Designing a nanobody against the helical face of a phage protein

The surface this nanobody covers is built from helices, and it mixes charged side chains with tyrosines, serines and valines. It belongs to the target, a coil containing protein from an unclassified Caudoviricetes phage.

Target sequence: MAETYKPTSAMASAARRAKKMRDSQPPSNQGMTATGLARMNQLINREPLSLSVVKRMYSFFSRHEVDKKSSSWKKGNSKGEQGWLGWGGDAGYSWSRAIVNRENRAKN

Starting nanobody: QVQLQESGGGLVQAGGSLRLSCAASGSTSSIDLTGWYRQAPGKEREFVAAIYFFGMTDYADSVKGRFTISRDNAKNTVYLQMNSLKPEDTAVYYCAVLKWKSGPRHYWGQGTQVTVSS

Folding the sequences together gives this model.
């Protein structure tokens, strides 16, 4: 069986905040794709994730980190913030990076 | 600190190709990723492509299949091969590196103009 990685309680908490935030918004301001929603639900339930998913999480956080400084993000409830929290938030970013670094060292 | 030198921008007809280069110097160890972002006048900056230290690549949907990011570690240079260019690709293209110290921090080049005429 390939190794899997269980999300932390902090990541699950962030994902629950994302769900609450998204549910509070009109359809025109509801973020996350089908993939993002599936990820959010996996994190809420702390379902074990594959390394390939963890790498995708790290990529998501890395490409979108620059968006956190936008005015829409700072006002709250933005689609960007919903996605960020839905993938586990800042806790998820640090977690995914640590796993990717550890597995890269183990592979070499 | 890390310094980034972009090159390869210019004017090209629709359907044409350009290759952008981003040469890194200075503190180049421990770069988590190198990527390209672009910004057209009156629009927010958008992600284009990235290559990670572990070899994975990522692309914006709007450029998949047309753009290819690659890395030459011996030269500390990352390339963006842009094929089948469209007028919608017109923008200033910025190279960025992500380094992780006590948290993520992006370092940016000065940008290179790409103009695609119809």
């Amino acid at each position: 069986m390939a190794e899997t990685y269980k999300p932390t309680s902090a990541m699950a908490s962030a994902a629950r905040r994302a769900k609450k935030m998204r549910d509070s918004q009109p359809p025109s301001n509801q973020g996350m794709t089908a993939t993002g929603l599936a990820r959010m639900n996996q994190l809420i339930n702390r379902e074990p994730l594959s390394l390939s998913v963890v790498k995708r999480m790290y990529s998501f956080f890395s490409r979108h980190e620059v968006d956190k400084k936008s005015s829409s993000w700072k006002k709250g409830n933005s689609k960007g913030e919903q996605g960020w929290l839905g993938w586990g938030g800042d806790a998820g970013y640090s977690w995914s990076r640590a796993i990717v670094n550890r597995e890269n060292r183990a592979k070499n | 600190q890390v310094q980034l030198q972009e090159s390869g921008g210019g004017l090209v007809q629709a359907g044409g190709s350009l290759r952008l280069s981003c040469a890194a110097s200075g503190s180049t160890s421990s770069i988590d990723l190198t990527g390209w972002y672009r910004q057209a006048p009156g629009k927010e900056r958008e992600f284009v492509a990235a290559i990670y230290f572990f070899g994975m690549t990522d692309y914006a949907d709007s450029v998949k299949g047309r753009f290819t990011i690659s890395r030459d570690n011996a030269k500390n240079t990352v390339y963006l091969q842009m094929n089948s260019l469209k007028p919608e690709d017109t923008a200033v293209y910025y190279c960025a590196v992500l380094k992780w110290k006590s948290g993520p921090r992006h370092y940016w080049g000065q940008g290179t103009q790409v103009t695609v005429s119809s």

Residues are numbered sequentially along each chain, without an antibody numbering scheme. At the start, the binder's CDR2 lies across target K55, Y58, S59 and V100, CDR1 reaches target Y58 and R97, and CDR3 covers target E65, Y93 and R97. Framework aromatics meet target R63 and V66. All structures and outcomes here come from computing and comparing models of the complex, and none is measured. Each candidate adds binder mutations to the baseline, the best design so far.

1. What happens when D32T, L33R, F53L and H106F are made together? Prediction: computed binding goes down sharply. In the baseline, binder D32 forms a salt bridge with target R97, binder F53 rests against target V100, and binder H106 hydrogen bonds to target E65. The candidate cannot be placed reliably on the target, so its contacts are unknown and no single mutation can be blamed.

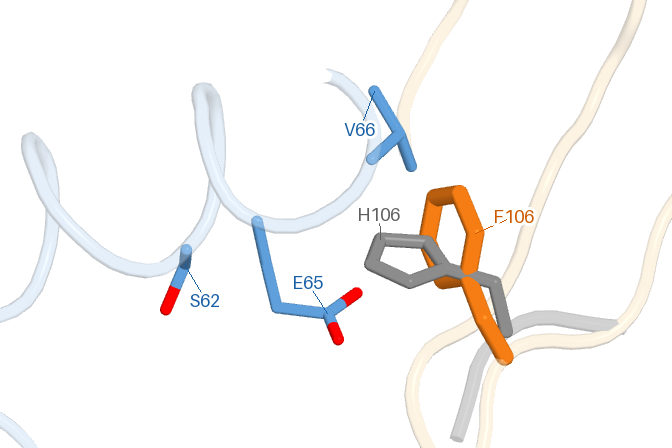
H106F is overlaid on the baseline pose near target S62, E65 and V66, with the old side chain gray, the new one orange and target residues blue. Only one of the repeated predictions is pictured each time, with dashes for its possible hydrogen bonds; the text follows the consensus of the predictions, so the two can differ.

2. How does removing a hydroxyl from CDR2, with Y52F, affect the design? Prediction: the modelled interaction gets stronger, and Y52F enters the baseline. The ring stays against target Y58, S59 and S62 while giving up hydrogen bonding to target S59. Burying a hydroxyl means stripping water from it, and here the bonding may not repay that cost.

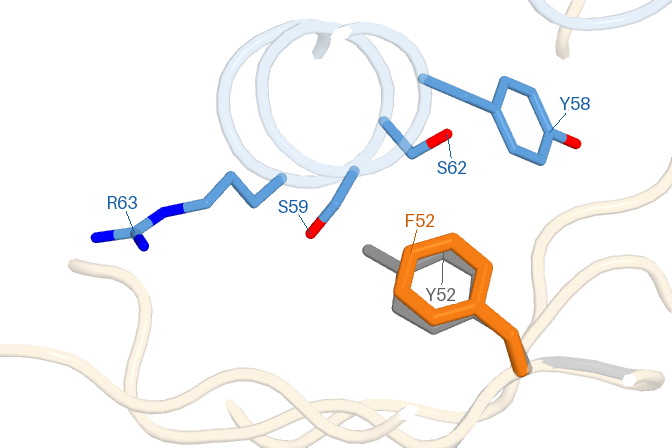
Y52F is shown with target Y58, S59, S62 and R63.

3. What follows from D32N, F53Y, F54L and Y59H? Prediction: this candidate is expected to bind far worse. Binder N32 still hydrogen bonds to target Y58 but has no charge to pair with target R97. Binder Y53 trades packing for a hydrogen bond to target N101, and binder L54 loses the ring's close fit against target K55, Y58 and V100. Reduced CDR2 packing is a plausible contributor.

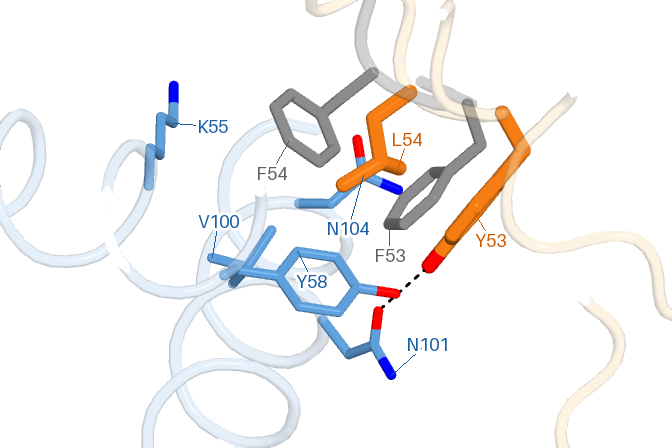
F53Y and F54L appear beside target K55, Y58, V100, N101 and N104.

4. Does exchanging one positive side chain for another, K101R, matter? Prediction: computed binding stays about level, and the baseline stands. Neither residue at this CDR3 position keeps in contact with the target.

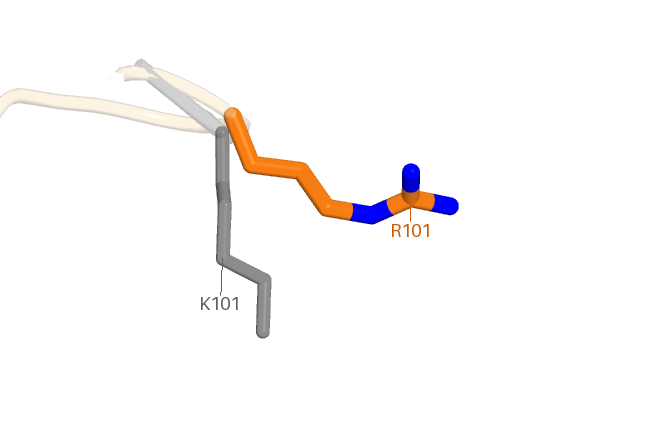
K101R is shown on the binder.

5. How does the combination of L33T, W100D and P104F fare? Prediction: the modelled interaction gets much weaker. Baseline W100 lies against target Y93, S94 and R97, and baseline P104 against target E65 and Y93. Aspartate offers little of tryptophan's broad surface, which may matter, but no dependable placement emerges to check this.

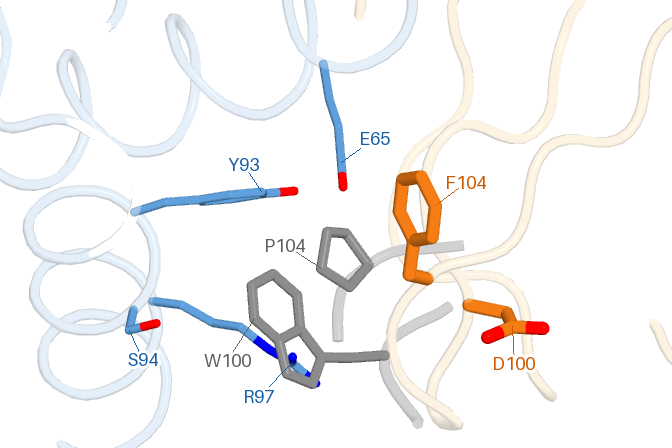
P104F and W100D are drawn with target E65, Y93, S94 and R97.

6. What about D32K, F52N, F54H and H106S? Prediction: expected affinity decreases steeply. The candidate's position on the target is uncertain. Judging from the baseline, D32K would put a positive charge near target R97, while both CDR2 phenylalanines that touch target Y58 become more polar. Either could be costly.

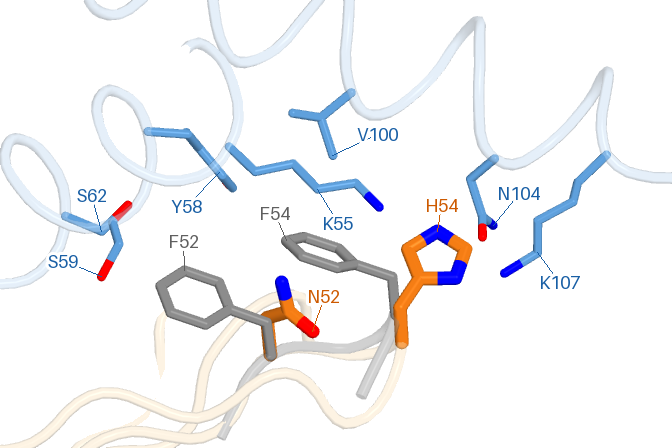
F54H and F52N are overlaid on the baseline pose near target K55, Y58, S59 and V100.

7. What does removing a whole side chain with Y59G do? Prediction: computed binding is essentially unchanged, and the mutation is not kept. Binder position 59 only grazes target R63 with either residue, so the ring probably adds little.

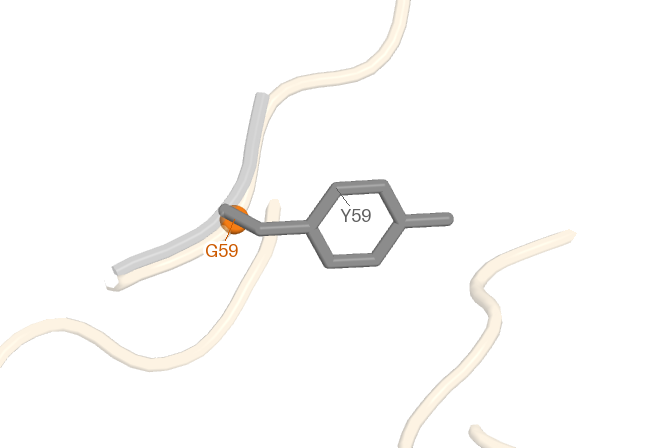
Y59G is shown on the binder.

8. Where do F52L, W100H and H106W take the design? Prediction: computed binding goes up, and all three join the baseline. Binder L52 still meets target Y58 and S59, though no longer S62. Binder H100 lies against target Y93 and R97 and adds hydrogen bonds to them, while binder W106 preserves the hydrogen bond to target E65 and the contact with V66. Elsewhere, binder L33 gains packing against target R63, and binder D32 and P104 lose some of theirs. The credit belongs to the set.

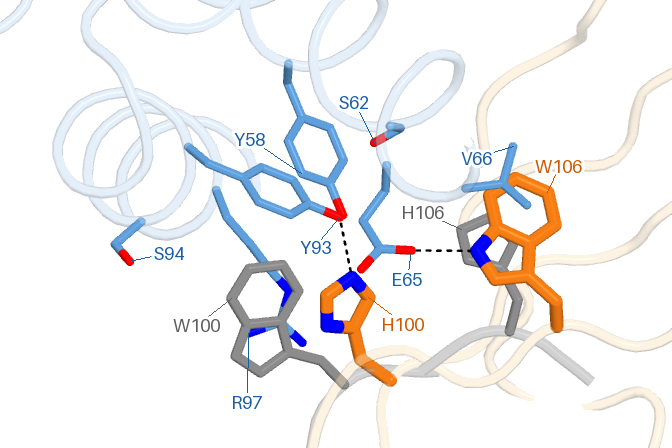
W100H and H106W appear with target E65, V66, Y93 and R97.

9. What is the effect of D32G, F53S, D58S and Y59S? Prediction: the candidate is expected to bind worse. In the current baseline, binder D58 forms salt bridges with target R56 and R63, and serine retains only its hydrogen bond to target S59. Binder S53 no longer reaches target V100 and N104, and binder G32 loses the hydrogen bond to target Y58. Lost charge pairing and lost packing may both count.

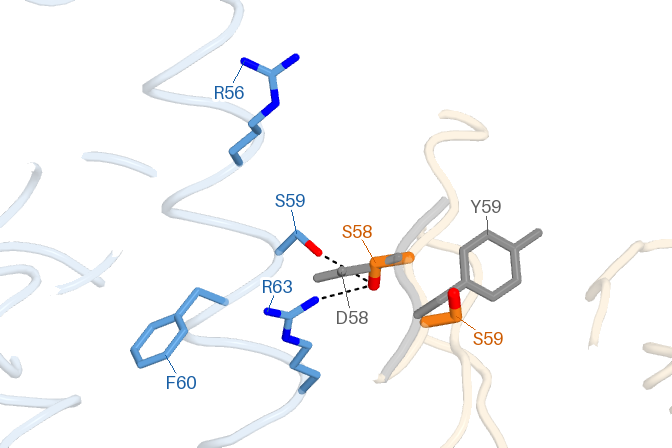
D58S and Y59S are shown near target R56, S59, F60 and R63.

10. How does the interface respond to D32S, F54W, D58G and H100R? Prediction: computed binding goes down by a wide margin. Binder W54 keeps the old ring's partners, but binder G58 gives up the salt bridges to target R56 and R63. Binder R100 pairs with target E65 while also approaching the like charge of target R97. A new salt bridge has to be weighed against its surroundings and what is lost elsewhere.

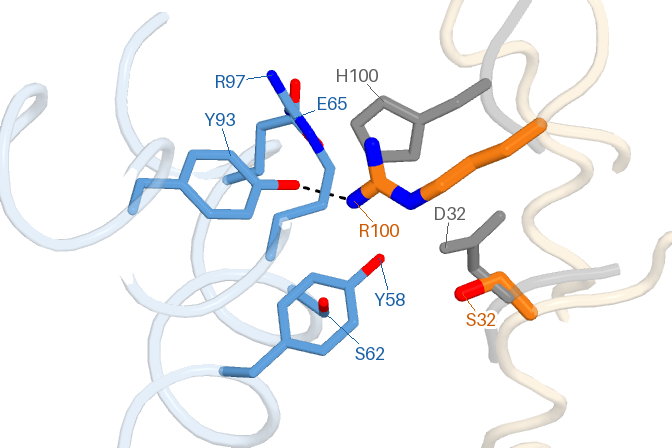
H100R and D32S are drawn with target Y58, E65, Y93 and R97.

11. What does a lysine in CDR3, P104K, bring? Prediction: the modelled interaction gets weaker. Both residues rest against target E65, and lysine forms no salt bridge with it. The contacts do not explain the drop, though proline may help hold the loop's shape.

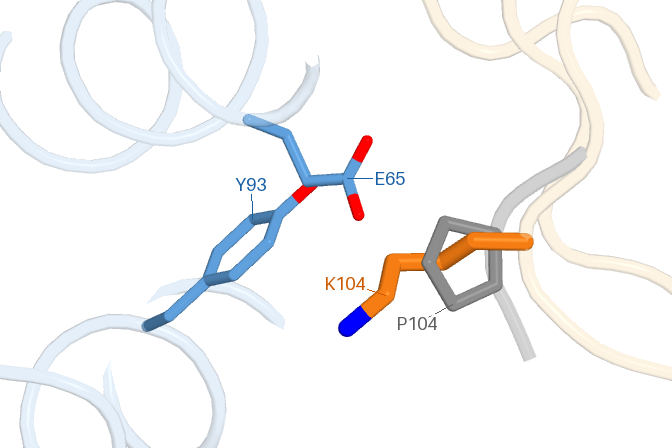
P104K sits beside target E65 and Y93.

12. What if one ring replaces another, as in H100F? Prediction: expected affinity holds roughly steady, and the baseline keeps H100. Phenylalanine still lies against target Y93 and R97 without histidine's hydrogen bonds, which suggests that a ring's packing is enough here.

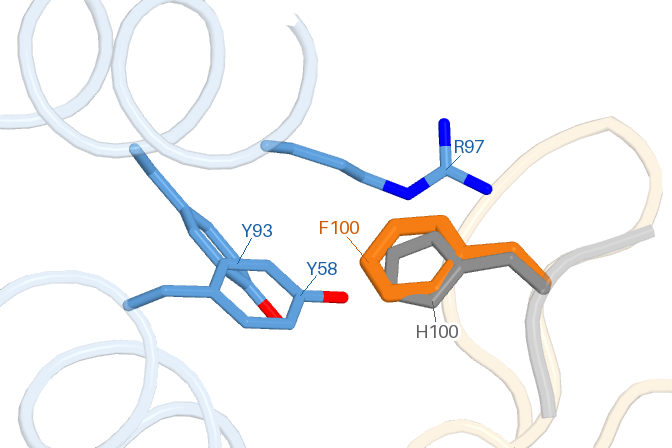
H100F is shown with target Y58, Y93 and R97.

13. How do L33M, L52R and F54M work out? Prediction: this candidate is modelled to bind much worse. It has no trustworthy placement, so any reason is tentative. Baseline L52 fits against target Y58 and S59, on a helix rich in positive charge, where arginine may be hard to accommodate.

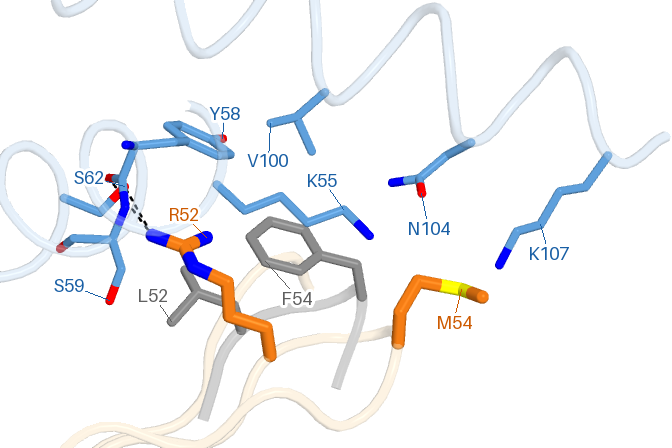
L52R and F54M appear near target K55, Y58, S59 and V100.

14. What comes of L33V, T57V and P104I? Prediction: computed affinity decreases. The shorter binder V33 only brushes target S62 and leaves target R63, and the backbone of binder residue 57 loses its hydrogen bond to target R56. Binder I104 adds contact with target Y93, apparently without making up the difference.

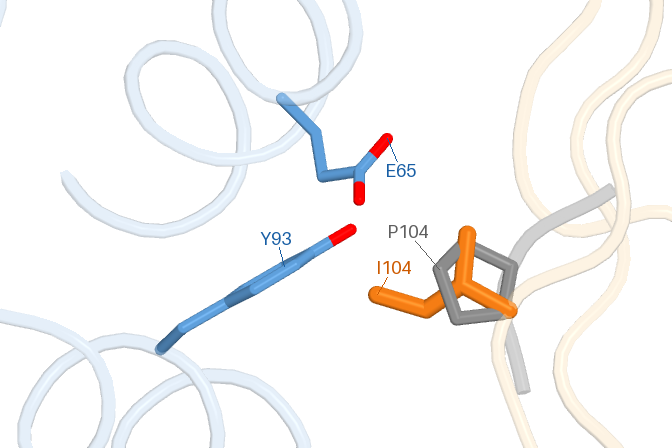
P104I is drawn with target E65 and Y93.

15. What should be expected of L52Y, F53L, F54S and Y59R? Prediction: the modelled interaction gets far weaker. Binder Y52 regains a hydrogen bond to the backbone of target S59. However, binder L53 and S54 give up the rings' packing across target K55, Y58, V100 and N104. As in candidate 3, this points toward a need for aromatic bulk there.

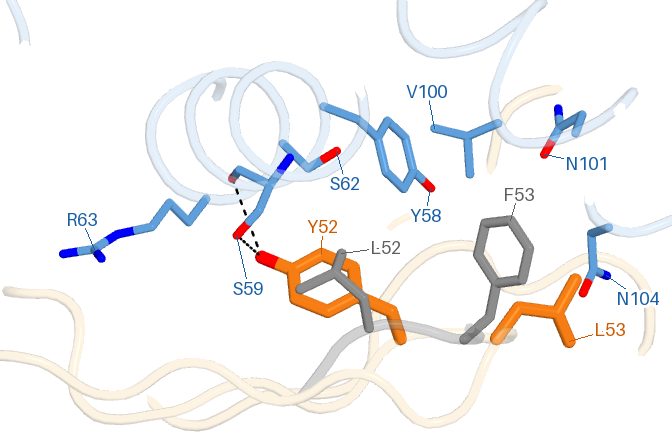
L52Y and F53L are shown with target Y58, S59, V100 and N104.

16. Which way do L33Q, F53Y and D58V move the design? Prediction: computed binding goes down. Binder Q33 hydrogen bonds to the backbone of target R63, and binder Y53 to target N101, though it leaves V100. Binder V58 cannot form salt bridges with target R56 and R63, a loss that may outweigh the new bonds.

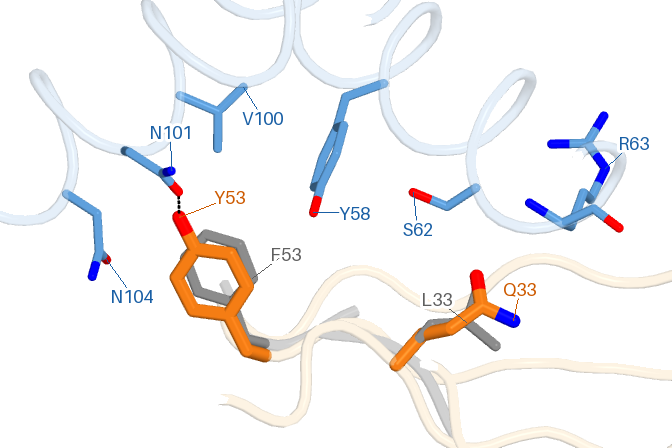
F53Y and L33Q appear beside target S62, R63, V100, N101 and N104.

17. What happens with T28I, L33R and T57L? Prediction: expected affinity decreases greatly. The complex is too uncertain for its contacts to be read. Baseline L33 touches target S62 and R63, so arginine could bring crowding and charge repulsion. Candidate 1 also carries L33R and fares similarly, but neither isolates it.

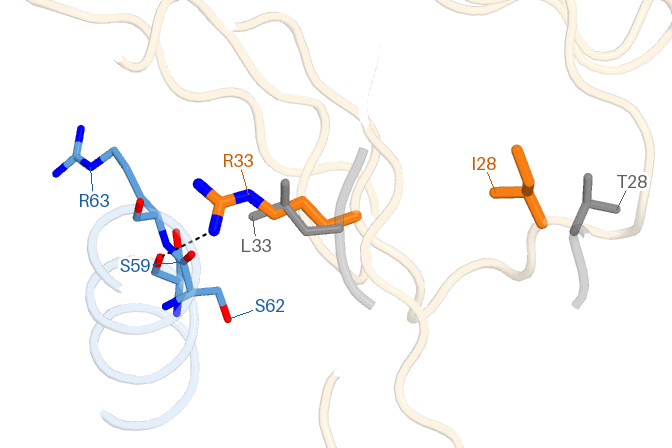
L33R and T28I are shown with target S59, S62 and R63.

18. How does a candidate with S30G, F54Y, K101R and G103R compare? Prediction: it is expected to bind better, and it becomes the baseline. Binder Y54 keeps the ring against target K55, Y58 and V100 and adds hydrogen bonds to the backbone of target K55 and S59. The binder backbone at 100 and 101 now bonds to target R97, while binder G30 and R103 make no lasting contact. F54Y is a plausible contributor, especially as K101R alone changes little in candidate 4, but it is not tested separately.

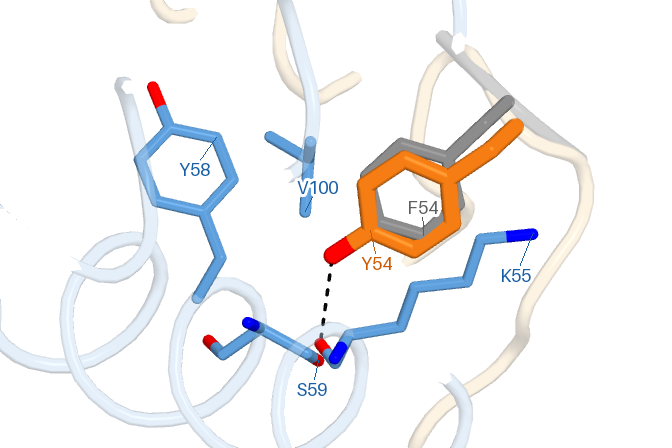
F54Y is drawn with target K55, Y58, S59 and V100.

19. What results from L33I, F53N and D58W? Prediction: computed binding goes down heavily. The binder shifts on the target. Its W58 spreads over target S59, S62, R63 and V66 without aspartate's salt bridges, and its N53 exchanges packing for hydrogen bonds to target Y58 and N101. Binder D32 regains a salt bridge with target R97, but framework Y37 and F47 lose their hold on target R63. The bulky tryptophan may be forcing a less suitable fit.

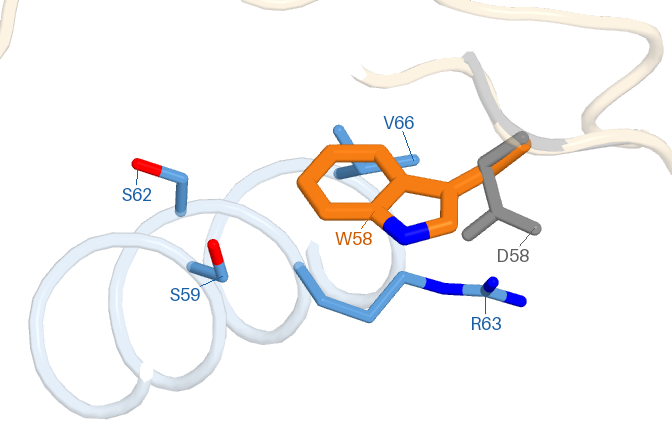
D58W is shown near target S59, S62, R63 and V66, with the baseline binder overlaid on the candidate's pose.

The best design overall is candidate 18, which is predicted to bind far better than the starting nanobody and has a confidently modelled interface. Relative to the start, it carries S30G, Y52L, F54Y, W100H, K101R, G103R and H106W.

Final nanobody: QVQLQESGGGLVQAGGSLRLSCAASGSTSGIDLTGWYRQAPGKEREFVAAILFYGMTDYADSVKGRFTISRDNAKNTVYLQMNSLKPEDTAVYYCAVLKHRSRPRWYWGQGTQVTVSS

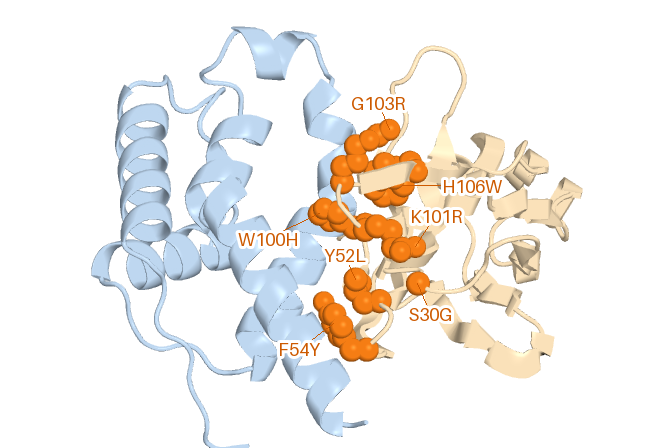
The final complex shows the target in pale blue and the binder in pale orange, with side chains that differ from the start as orange spheres.

What, then, does this target want from a binder? In CDR2, the predictions favor a nonpolar residue at 52, leucine or phenylalanine, against target Y58 and S59. They favor phenylalanine at 53 against target V100 and N104, and an aromatic ring at 54, where tyrosine can also bond to the target backbone. Aspartate at binder position 58 complements target R56 and R63. In CDR1, the preferred designs keep D32 beside target Y58 and L33 beside target S62 and R63. In CDR3, they have a ring at 100 against target Y93 and R97, proline at 104, and at 106 a ring that can donate a hydrogen bond to target E65.

The predictions argue against arginine at binder positions 33 and 52, lysine at 104, stripping the rings from 53 and 54, and giving up the negative charge at 58. Most of these preferences are inferred from mutations made in groups, so the clearest evidence comes from the single changes: phenylalanine is preferred to tyrosine at 52, proline is preferred to lysine at 104, and histidine and phenylalanine serve about equally at 100.